# Fitting a nanobody to PqqD

We started with a 121-residue nanobody modelled against PqqD, a pyrroloquinoline quinone biosynthesis protein from candidate division MSBL1.

Target sequence: MELSKHAKVRMEKFGAVIFDTLKEDVFTTNEQGAEIVQLLQNGKSQREIIEELTNRYDENHDDIASDVNNFLDELAEKEILVGVE

Starting nanobody: QVQLVESGGGSVQAGGSLRLSCAASGYIYSSGAMAWFRQAPGKGDERVAVIYLGDGDTNYADSVKGRFTISQDNAKNTVYLQMNSLKPEDTALYYCASLSPSSRFGNELNWGQGTQVTVSS

In silico complex, binder last:
Amino acid sequence: MELSKHAKVRMEKFGAVIFDTLKEDVFTTNEQGAEIVQLLQNGKSQREIIEELTNRYDENHDDIASDVNNFLDELAEKEILVGVE
Amino acid sequence: QVQLVESGGGSVQAGGSLRLSCAASGYIYSSGAMAWFRQAPGKGDERVAVIYLGDGDTNYADSVKGRFTISQDNAKNTVYLQMNSLKPEDTALYYCASLSPSSRFGNELNWGQGTQVTVSS
Repeated sequence: MELSKHAKVRMEKFGAVIFDTLKEDVFTTNEQGAEIVQLLQNGKSQREIIEELTNRYDENHDDIASDVNNFLDELAEKEILVGVE
Repeated sequence: QVQLVESGGGSVQAGGSLRLSCAASGYIYSSGAMAWFRQAPGKGDERVAVIYLGDGDTNYADSVKGRFTISQDNAKNTVYLQMNSLKPEDTALYYCASLSPSSRFGNELNWGQGTQVTVSS
């Protein structure tokens, strides 16, 4: 999976702003969501993202995995994330 | 949930000033932010200024630093963009946006319809 080539990311204090240059649409995240976006920009897999956030926030692994999966599904539905199975 | 109404746009000669207003109805979260964006033909969207409602911190695009000022009036639920020393390249549709928490990782983005600013030389 990877970010669409039409997705332009701007990092702000409040989170990430993702401009879809094809659809002329905007999606935004909070600060923790911006970390996921950065990991995606660095080529991390879904599994690697879940593991990194689990360690970073010292939270229950299954809860983090569920929240990350829901977020990645939302990005895929908006066509910001491509190559998701 | 939040409705945003912009005003203050118009035509002005280079070097002039305009003050844009963004009045919000509905709830504005103190952990959120209000921002001004602009869109000019062929340039895409640019975030011009942002104000963080919790601490009042601000940030500006390099292209407008020193000329534009974003401010808030919490009693009126209104955010302003004071635009001084306007240049023809500032010509754009200006729209405000509110950002509020929506999920574990996401923010909800709401925006108004925009107000046109035209700067002639």

Numbering runs sequentially along each chain, without an antibody scheme. The nanobody's CDR3 set F105 among target helix residues, including I36, L53, V68 and F71, while its R104 formed salt bridges with target E59 and D67. The loop's backbone hydrogen-bonded to target T28 and N30. CDR2 met the target loop carrying K13 and F14, and the framework covered target strand residues F19 and V26.

Every structure and every effect on binding you will meet here was computed, and none was measured. Each design was built from the best one so far, which we'll call the parent.

## Y52Q/G106R/N107L

Versus the starting design, this variant was predicted to be the stronger binder. In CDR3, G106 had only grazed the target, whereas arginine lay against target F27, hydrogen-bonded to the T28 backbone and formed a salt bridge with E74. Binder L107 gave up asparagine's hydrogen bond to target T29, but kept the backbone bonds to T28 and added nonpolar contact with F14. In CDR2, Q52 lost tyrosine's hydrogen bond to the target K13 backbone.

The CDR3 gains plausibly outweighed the lost bonds, though we can't credit any one change. All three were carried forward.

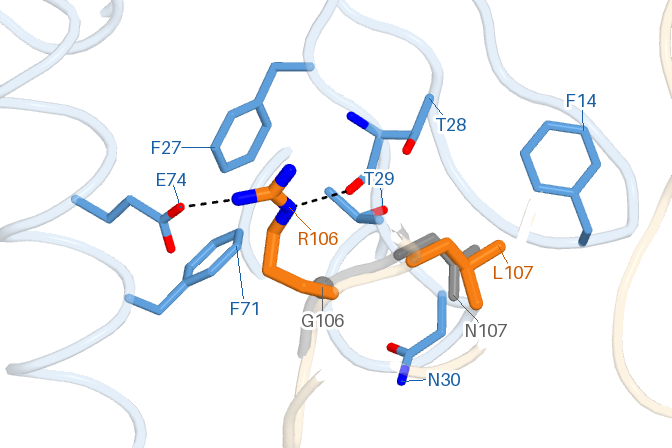
N107L and G106R near target F14, F27, T28 and E74, with old side chains gray, new ones orange and target residues blue. Throughout, dashed lines are the polar contacts of just the one model drawn; the discussion ignores those that don't recur across predictions.

## R104F/L107F/L109V

The computed binding call for these CDR3 changes was a large loss, and the nanobody could not be placed reliably. In the parent, R104 paired with target E59 and D67, an acidic patch whose charge phenylalanine cannot balance. Enlarging binder L107 and shortening L109 may also have spoiled the fit around target T28 and V26.

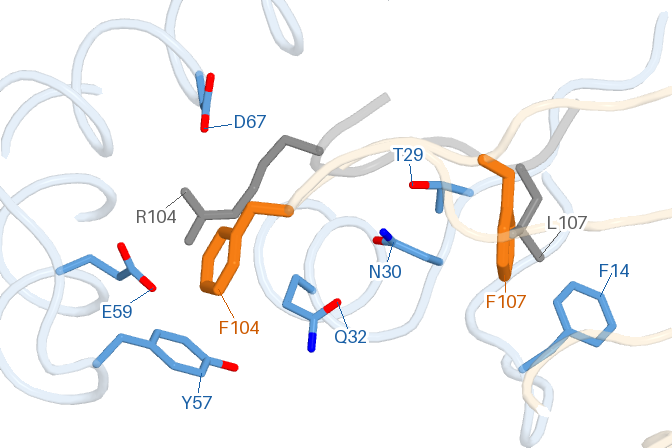
R104F and L107F with target F14, N30, E59 and D67.

## G32F/Q52F/E108D

The predicted effect on binding was strongly negative, with no dependable model of the complex. Binder Q52 had rested against target K13 and F14, while G32 in CDR1 and E108 in CDR3 had little or no contact. Two new rings might have crowded the loops, but the contacts don't establish a cause.

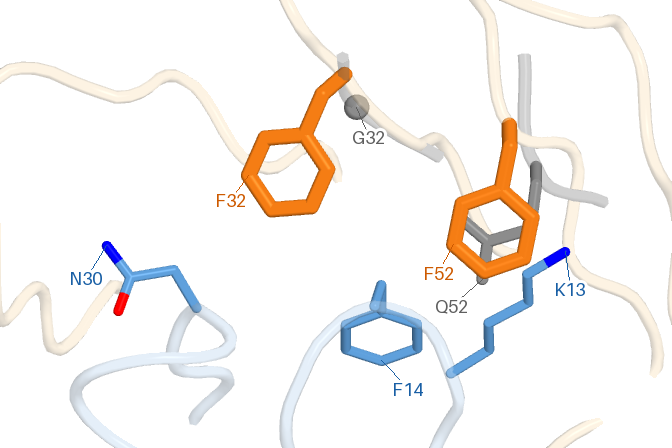
Q52F and G32F with target K13, F14 and N30.

## S103L/L107V/E108P

Against the parent, this variant was expected to bind far more weakly, and its position was uncertain. Binder S103 and E108 had only brushed the target, but L107 made the backbone bonds to target T28. A branched valine followed by a rigid proline could have distorted that stretch of CDR3.

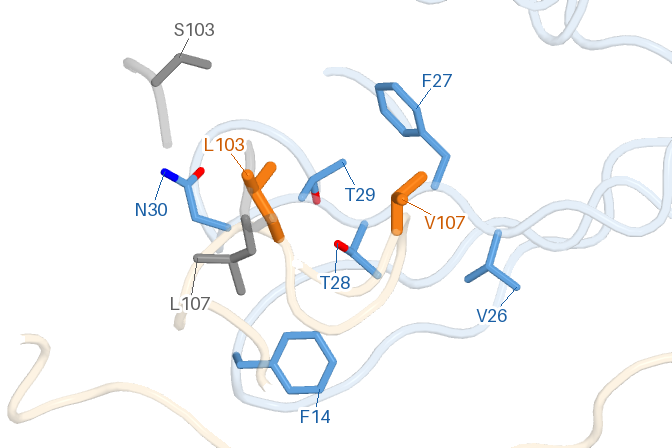
L107V and S103L laid onto the parent's pose, beside target F14 and V26 through N30.

## G32F/S102G/E108D

Here the computed call was essentially no change in binding. The binder's new F32 reached target F14, but its Q52 lost contact with target K13 and F14, so gains and losses may have cancelled. Neither G102 nor D108 in CDR3 held a steady contact. We kept the parent.

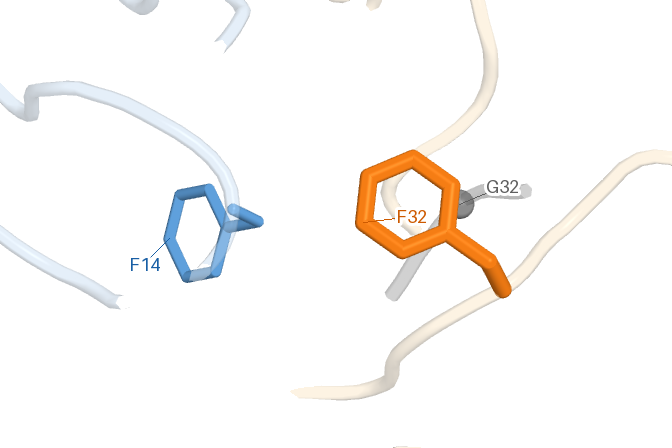
G32F beside target F14.

## D55M/L99Y/L107E

The modelled effect on binding was strongly negative. Methionine at CDR2 position 55 removed a salt bridge to target K13. In CDR3, Y99 kept target F14 but lost T28, and E107 kept its backbone bonds but no longer touched target F14. Nonpolar contacts with target F19 and V26 also dropped away. Backbone pairing apparently could not make up for these side-chain losses.

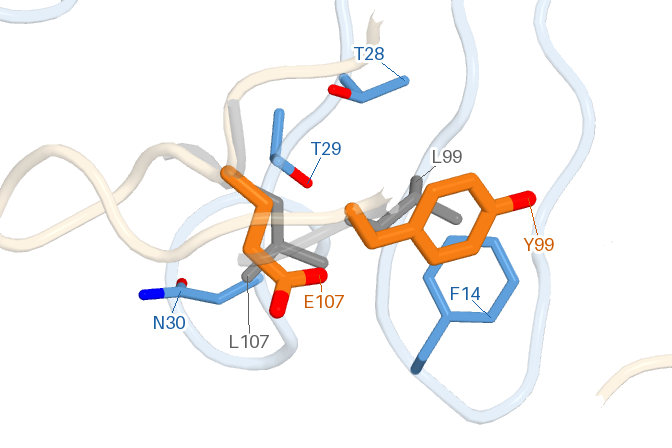
L107E and L99Y with target F14, T28, T29 and N30.

## S103I/R106Y/L107I

Compared with the parent, this was predicted to be a much weaker binder, and no trustworthy arrangement emerged. Binder position 103 had been peripheral, but tyrosine at 106 could not reproduce the salt bridge to target E74. Isoleucine at 107 branches closer to the backbone than leucine does, which may have hindered pairing with target T28.

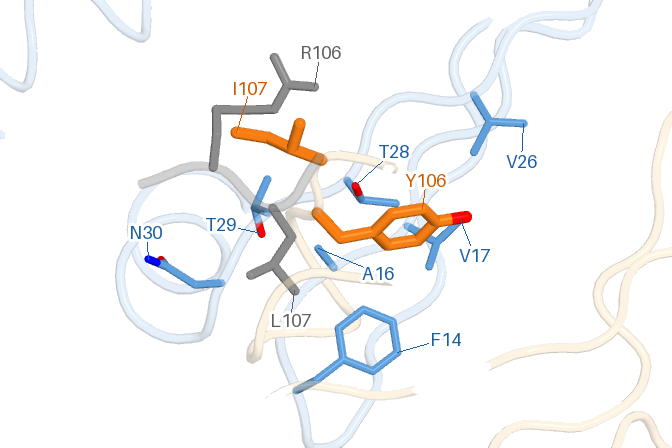
L107I and R106Y overlaid on the parent's pose, with target F14, V17, V26 and T28.

## L99Q/R104Y/L107Q

The binding call was a large predicted loss, without a reliable complex to inspect. Both CDR3 leucines had touched target F14 and T28, and glutamine offered a more polar surface in their place. Tyrosine also removed the positive charge facing target E59 and D67. Either kind of loss could have mattered.

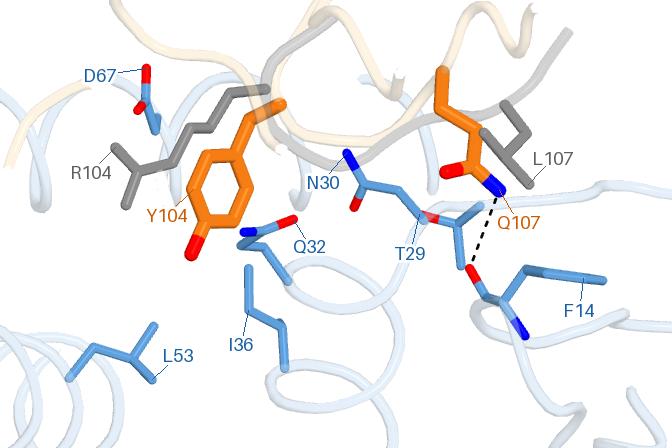
R104Y and L107Q with target F14, N30, Q32 and D67.

## D55E/R106A/L107R

The expected effect on binding was negative. Binder E55 kept its charge yet lost the salt bridge to target K13, a reminder that ion pairs also depend on geometry. Binder A106 still touched target F27, but without arginine's bonds to T28 and E74. Binder R107 held the backbone pairing, while both it and L99 lost target F14. New CDR2 contacts with target K13 and F14 apparently fell short of compensating.

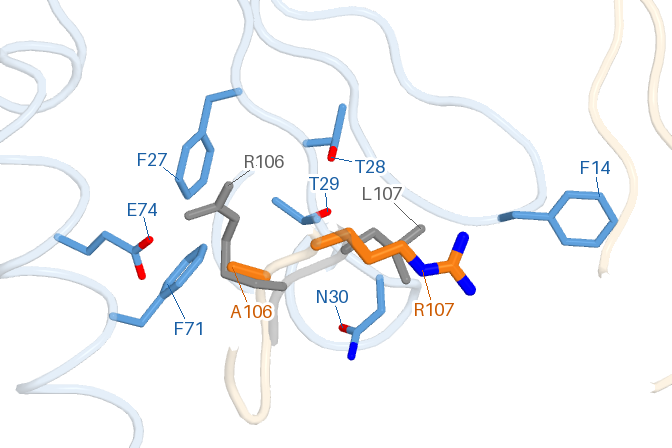
L107R and R106A with target F14, F27, T28 and E74.

## A33L/F105S/R106W

Next to the parent, this variant was modelled as a far weaker binder, with no clear placement. Recall that binder F105 sat among the target's helices. Serine would leave most of that hydrophobic space empty, and tryptophan at 106 would forfeit the salt bridge to target E74. We can't separate those effects from enlarging CDR1's A33 beside target F14.

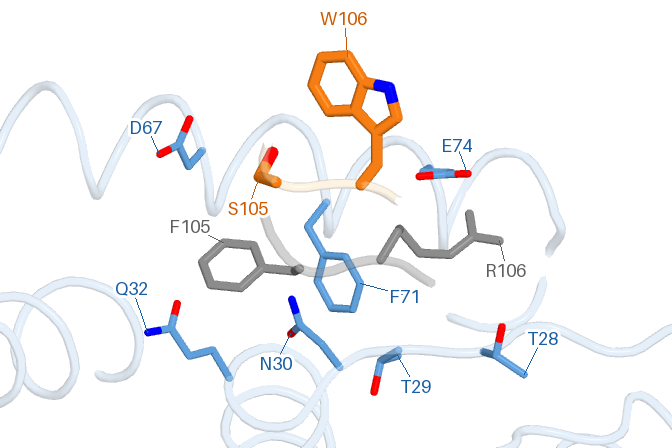
F105S and R106W laid onto the parent's pose, near target N30, D67, F71 and E74.

## D57M/L99D/F105Y

The computed call was a large loss of binding, and the geometry was unresolved. Tyrosine at binder 105 would bring a hydroxyl into a largely nonpolar pocket. But the binder also lost the D57 charge that paired with target K13, and its D99 put a charge where leucine had met target F14, so the hydroxyl is only one suspect.

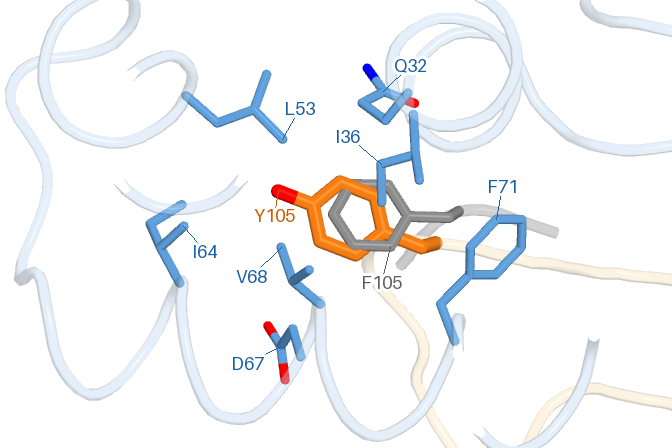
F105Y among target I36, L53, I64, V68 and F71.

## Q52F/S102G

The predicted effect on binding was positive, and the nanobody shifted on the target. Where binder Q52 had touched target K13 and F14, F52 lay across the strand residues R10, E12, V17 and F19. Their nonpolar groups and side-chain stems plausibly suited a ring.

Framework R47 left its like-charged neighbour, target R10, and traded its salt bridge with target E12 for one with E24, adding a backbone hydrogen bond there. Binder D55 now paired with target R10. G102 in CDR3 made no lasting contact, although its flexibility may have helped. Both changes entered the new parent.

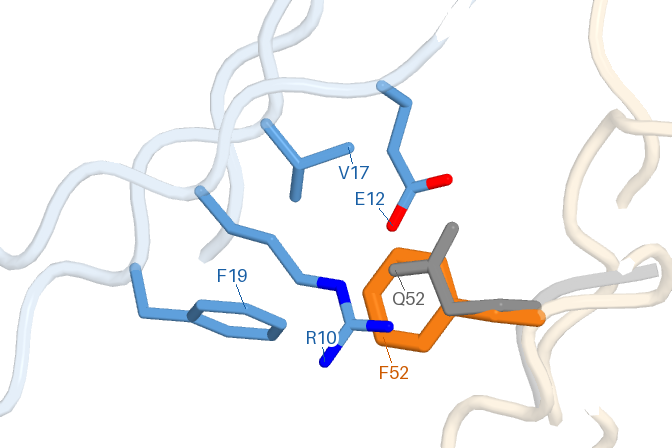
Q52F with target R10, E12, V17 and F19, the old binder laid onto the new pose.

## S31T/F105N/R106M

Versus this new parent, the variant was predicted to bind much more weakly and could not be positioned with confidence. S31 in CDR1 had been marginal, so the likelier causes lay in CDR3. Asparagine replaced the pocket-filling ring with a small polar group, and methionine removed the charge facing target E74.

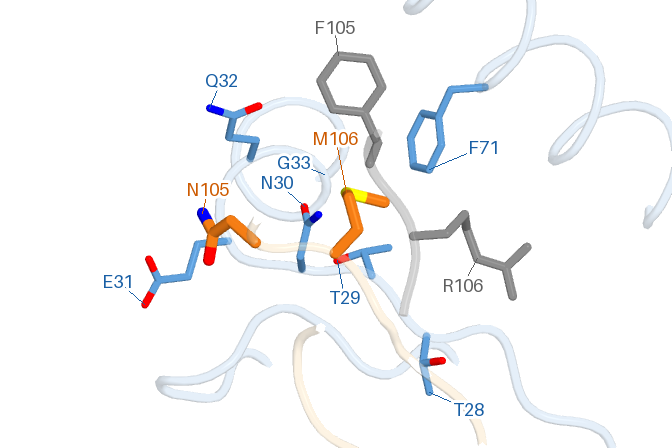
F105N and R106M overlaid on the parent's pose, with target T28 through G33 and F71.

## Y29D/S31D/L109F

The computed binding call was a gain. In CDR3, L109 had only skimmed target V26 in the shifted pose, and the larger phenylalanine now settled against it. Binder F37 also reached target V26, and binder F52 picked up target F14. In CDR1, D29 made no steady contact and D31 just brushed target K13 and F14. Better nonpolar coverage is a reasonable explanation, though the changes weren't tested apart. All three were carried forward.

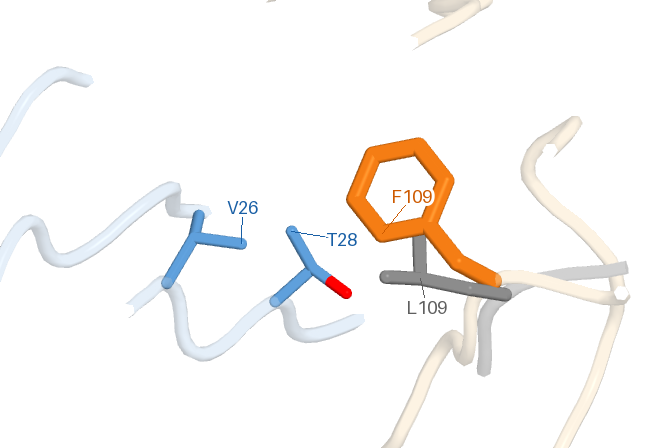
L109F beside target V26 and T28.

## G32F/A33L/E108D

The modelled effect on binding was about neutral. In CDR1, F32 took up contact with target F14, while position 33 switched from that residue to target V17. Binder D108 avoided the like-charge approach of E108 to target E74, but binder F52 lost target F14. This looked like an even exchange, and the parent stayed.

Notice that F32, F52 and D108 had fared badly together in an earlier binder, so their effect seems to depend on the surrounding sequence.

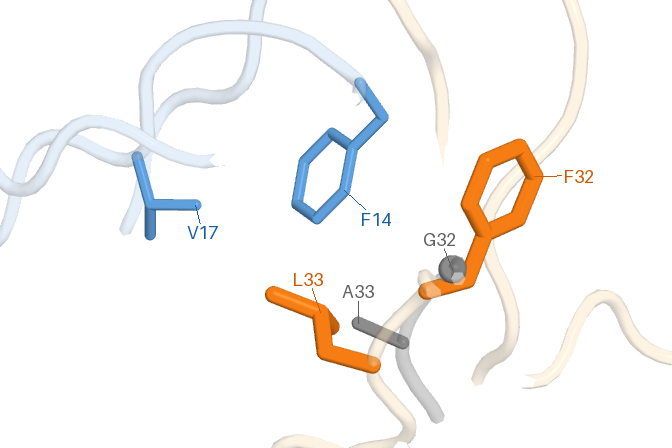
A33L and G32F with target F14 and V17.

## V50F/R106P/L107I

Relative to the parent, this variant was expected to be a far weaker binder, and it yielded no credible placement. Binder R106 had lain against target F27 and F71 and paired with E74. Proline would remove that reach and, with isoleucine next door, might distort the backbone running along target T28. The added bulk at CDR2 position 50, near target F19, may also have contributed.

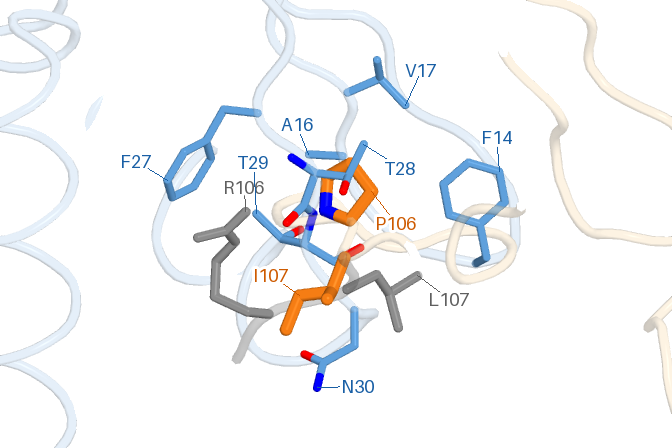
L107I and R106P laid onto the parent's pose, with target F14 and F27 through N30.

## What this target wants from a binder

The best design overall came from the Y29D/S31D/L109F step. It differed from the start by Y29D/S31D/Y52F/S102G/G106R/N107L/L109F and was predicted to bind far better, with a confidently modelled interface.

Final sequence: QVQLVESGGGSVQAGGSLRLSCAASGYIDSDGAMAWFRQAPGKGDERVAVIFLGDGDTNYADSVKGRFTISQDNAKNTVYLQMNSLKPEDTALYYCASLSPGSRFRLEFNWGQGTQVTVSS

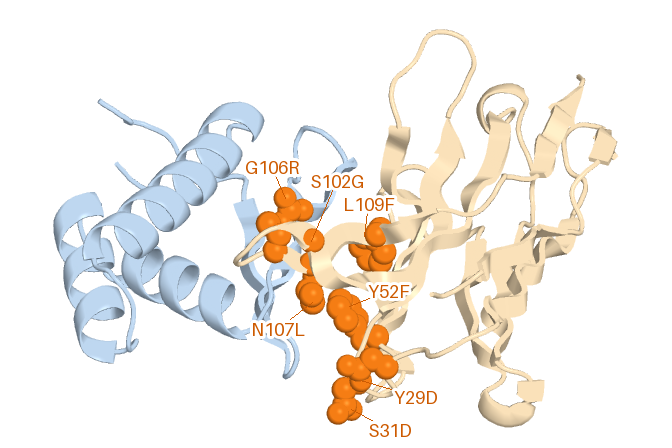
The whole final complex, with the target pale blue, the binder pale orange and side chains that differ from the start as orange spheres.

So what should we take away? The predictions favor an interface built around CDR3 positions 104 to 107. That means arginine at 104 for target E59 and D67, phenylalanine at 105 for the pocket among the helices, and arginine at 106 for target F27, F71 and E74. At 107 they favor leucine, which touched target F14 while its backbone paired with target T28.

Around that core, they favor nonpolar binder side chains: L99 beside target F14, F52 across target V17 and F19, and F109 against target V26. Complementary charges completed the final model, with binder D55 and D57 facing target R10 and binder R47 facing target E24.

They argue against removing the two CDR3 arginines, putting polar residues at binder 99 or 105, replacing L107, or introducing proline beside it. Extra bulk at CDR1 positions 32 and 33 brought no net predicted benefit. Because every design combined changes, these preferences remain inferences about single positions, and whether any of these nanobodies really binds is unknown.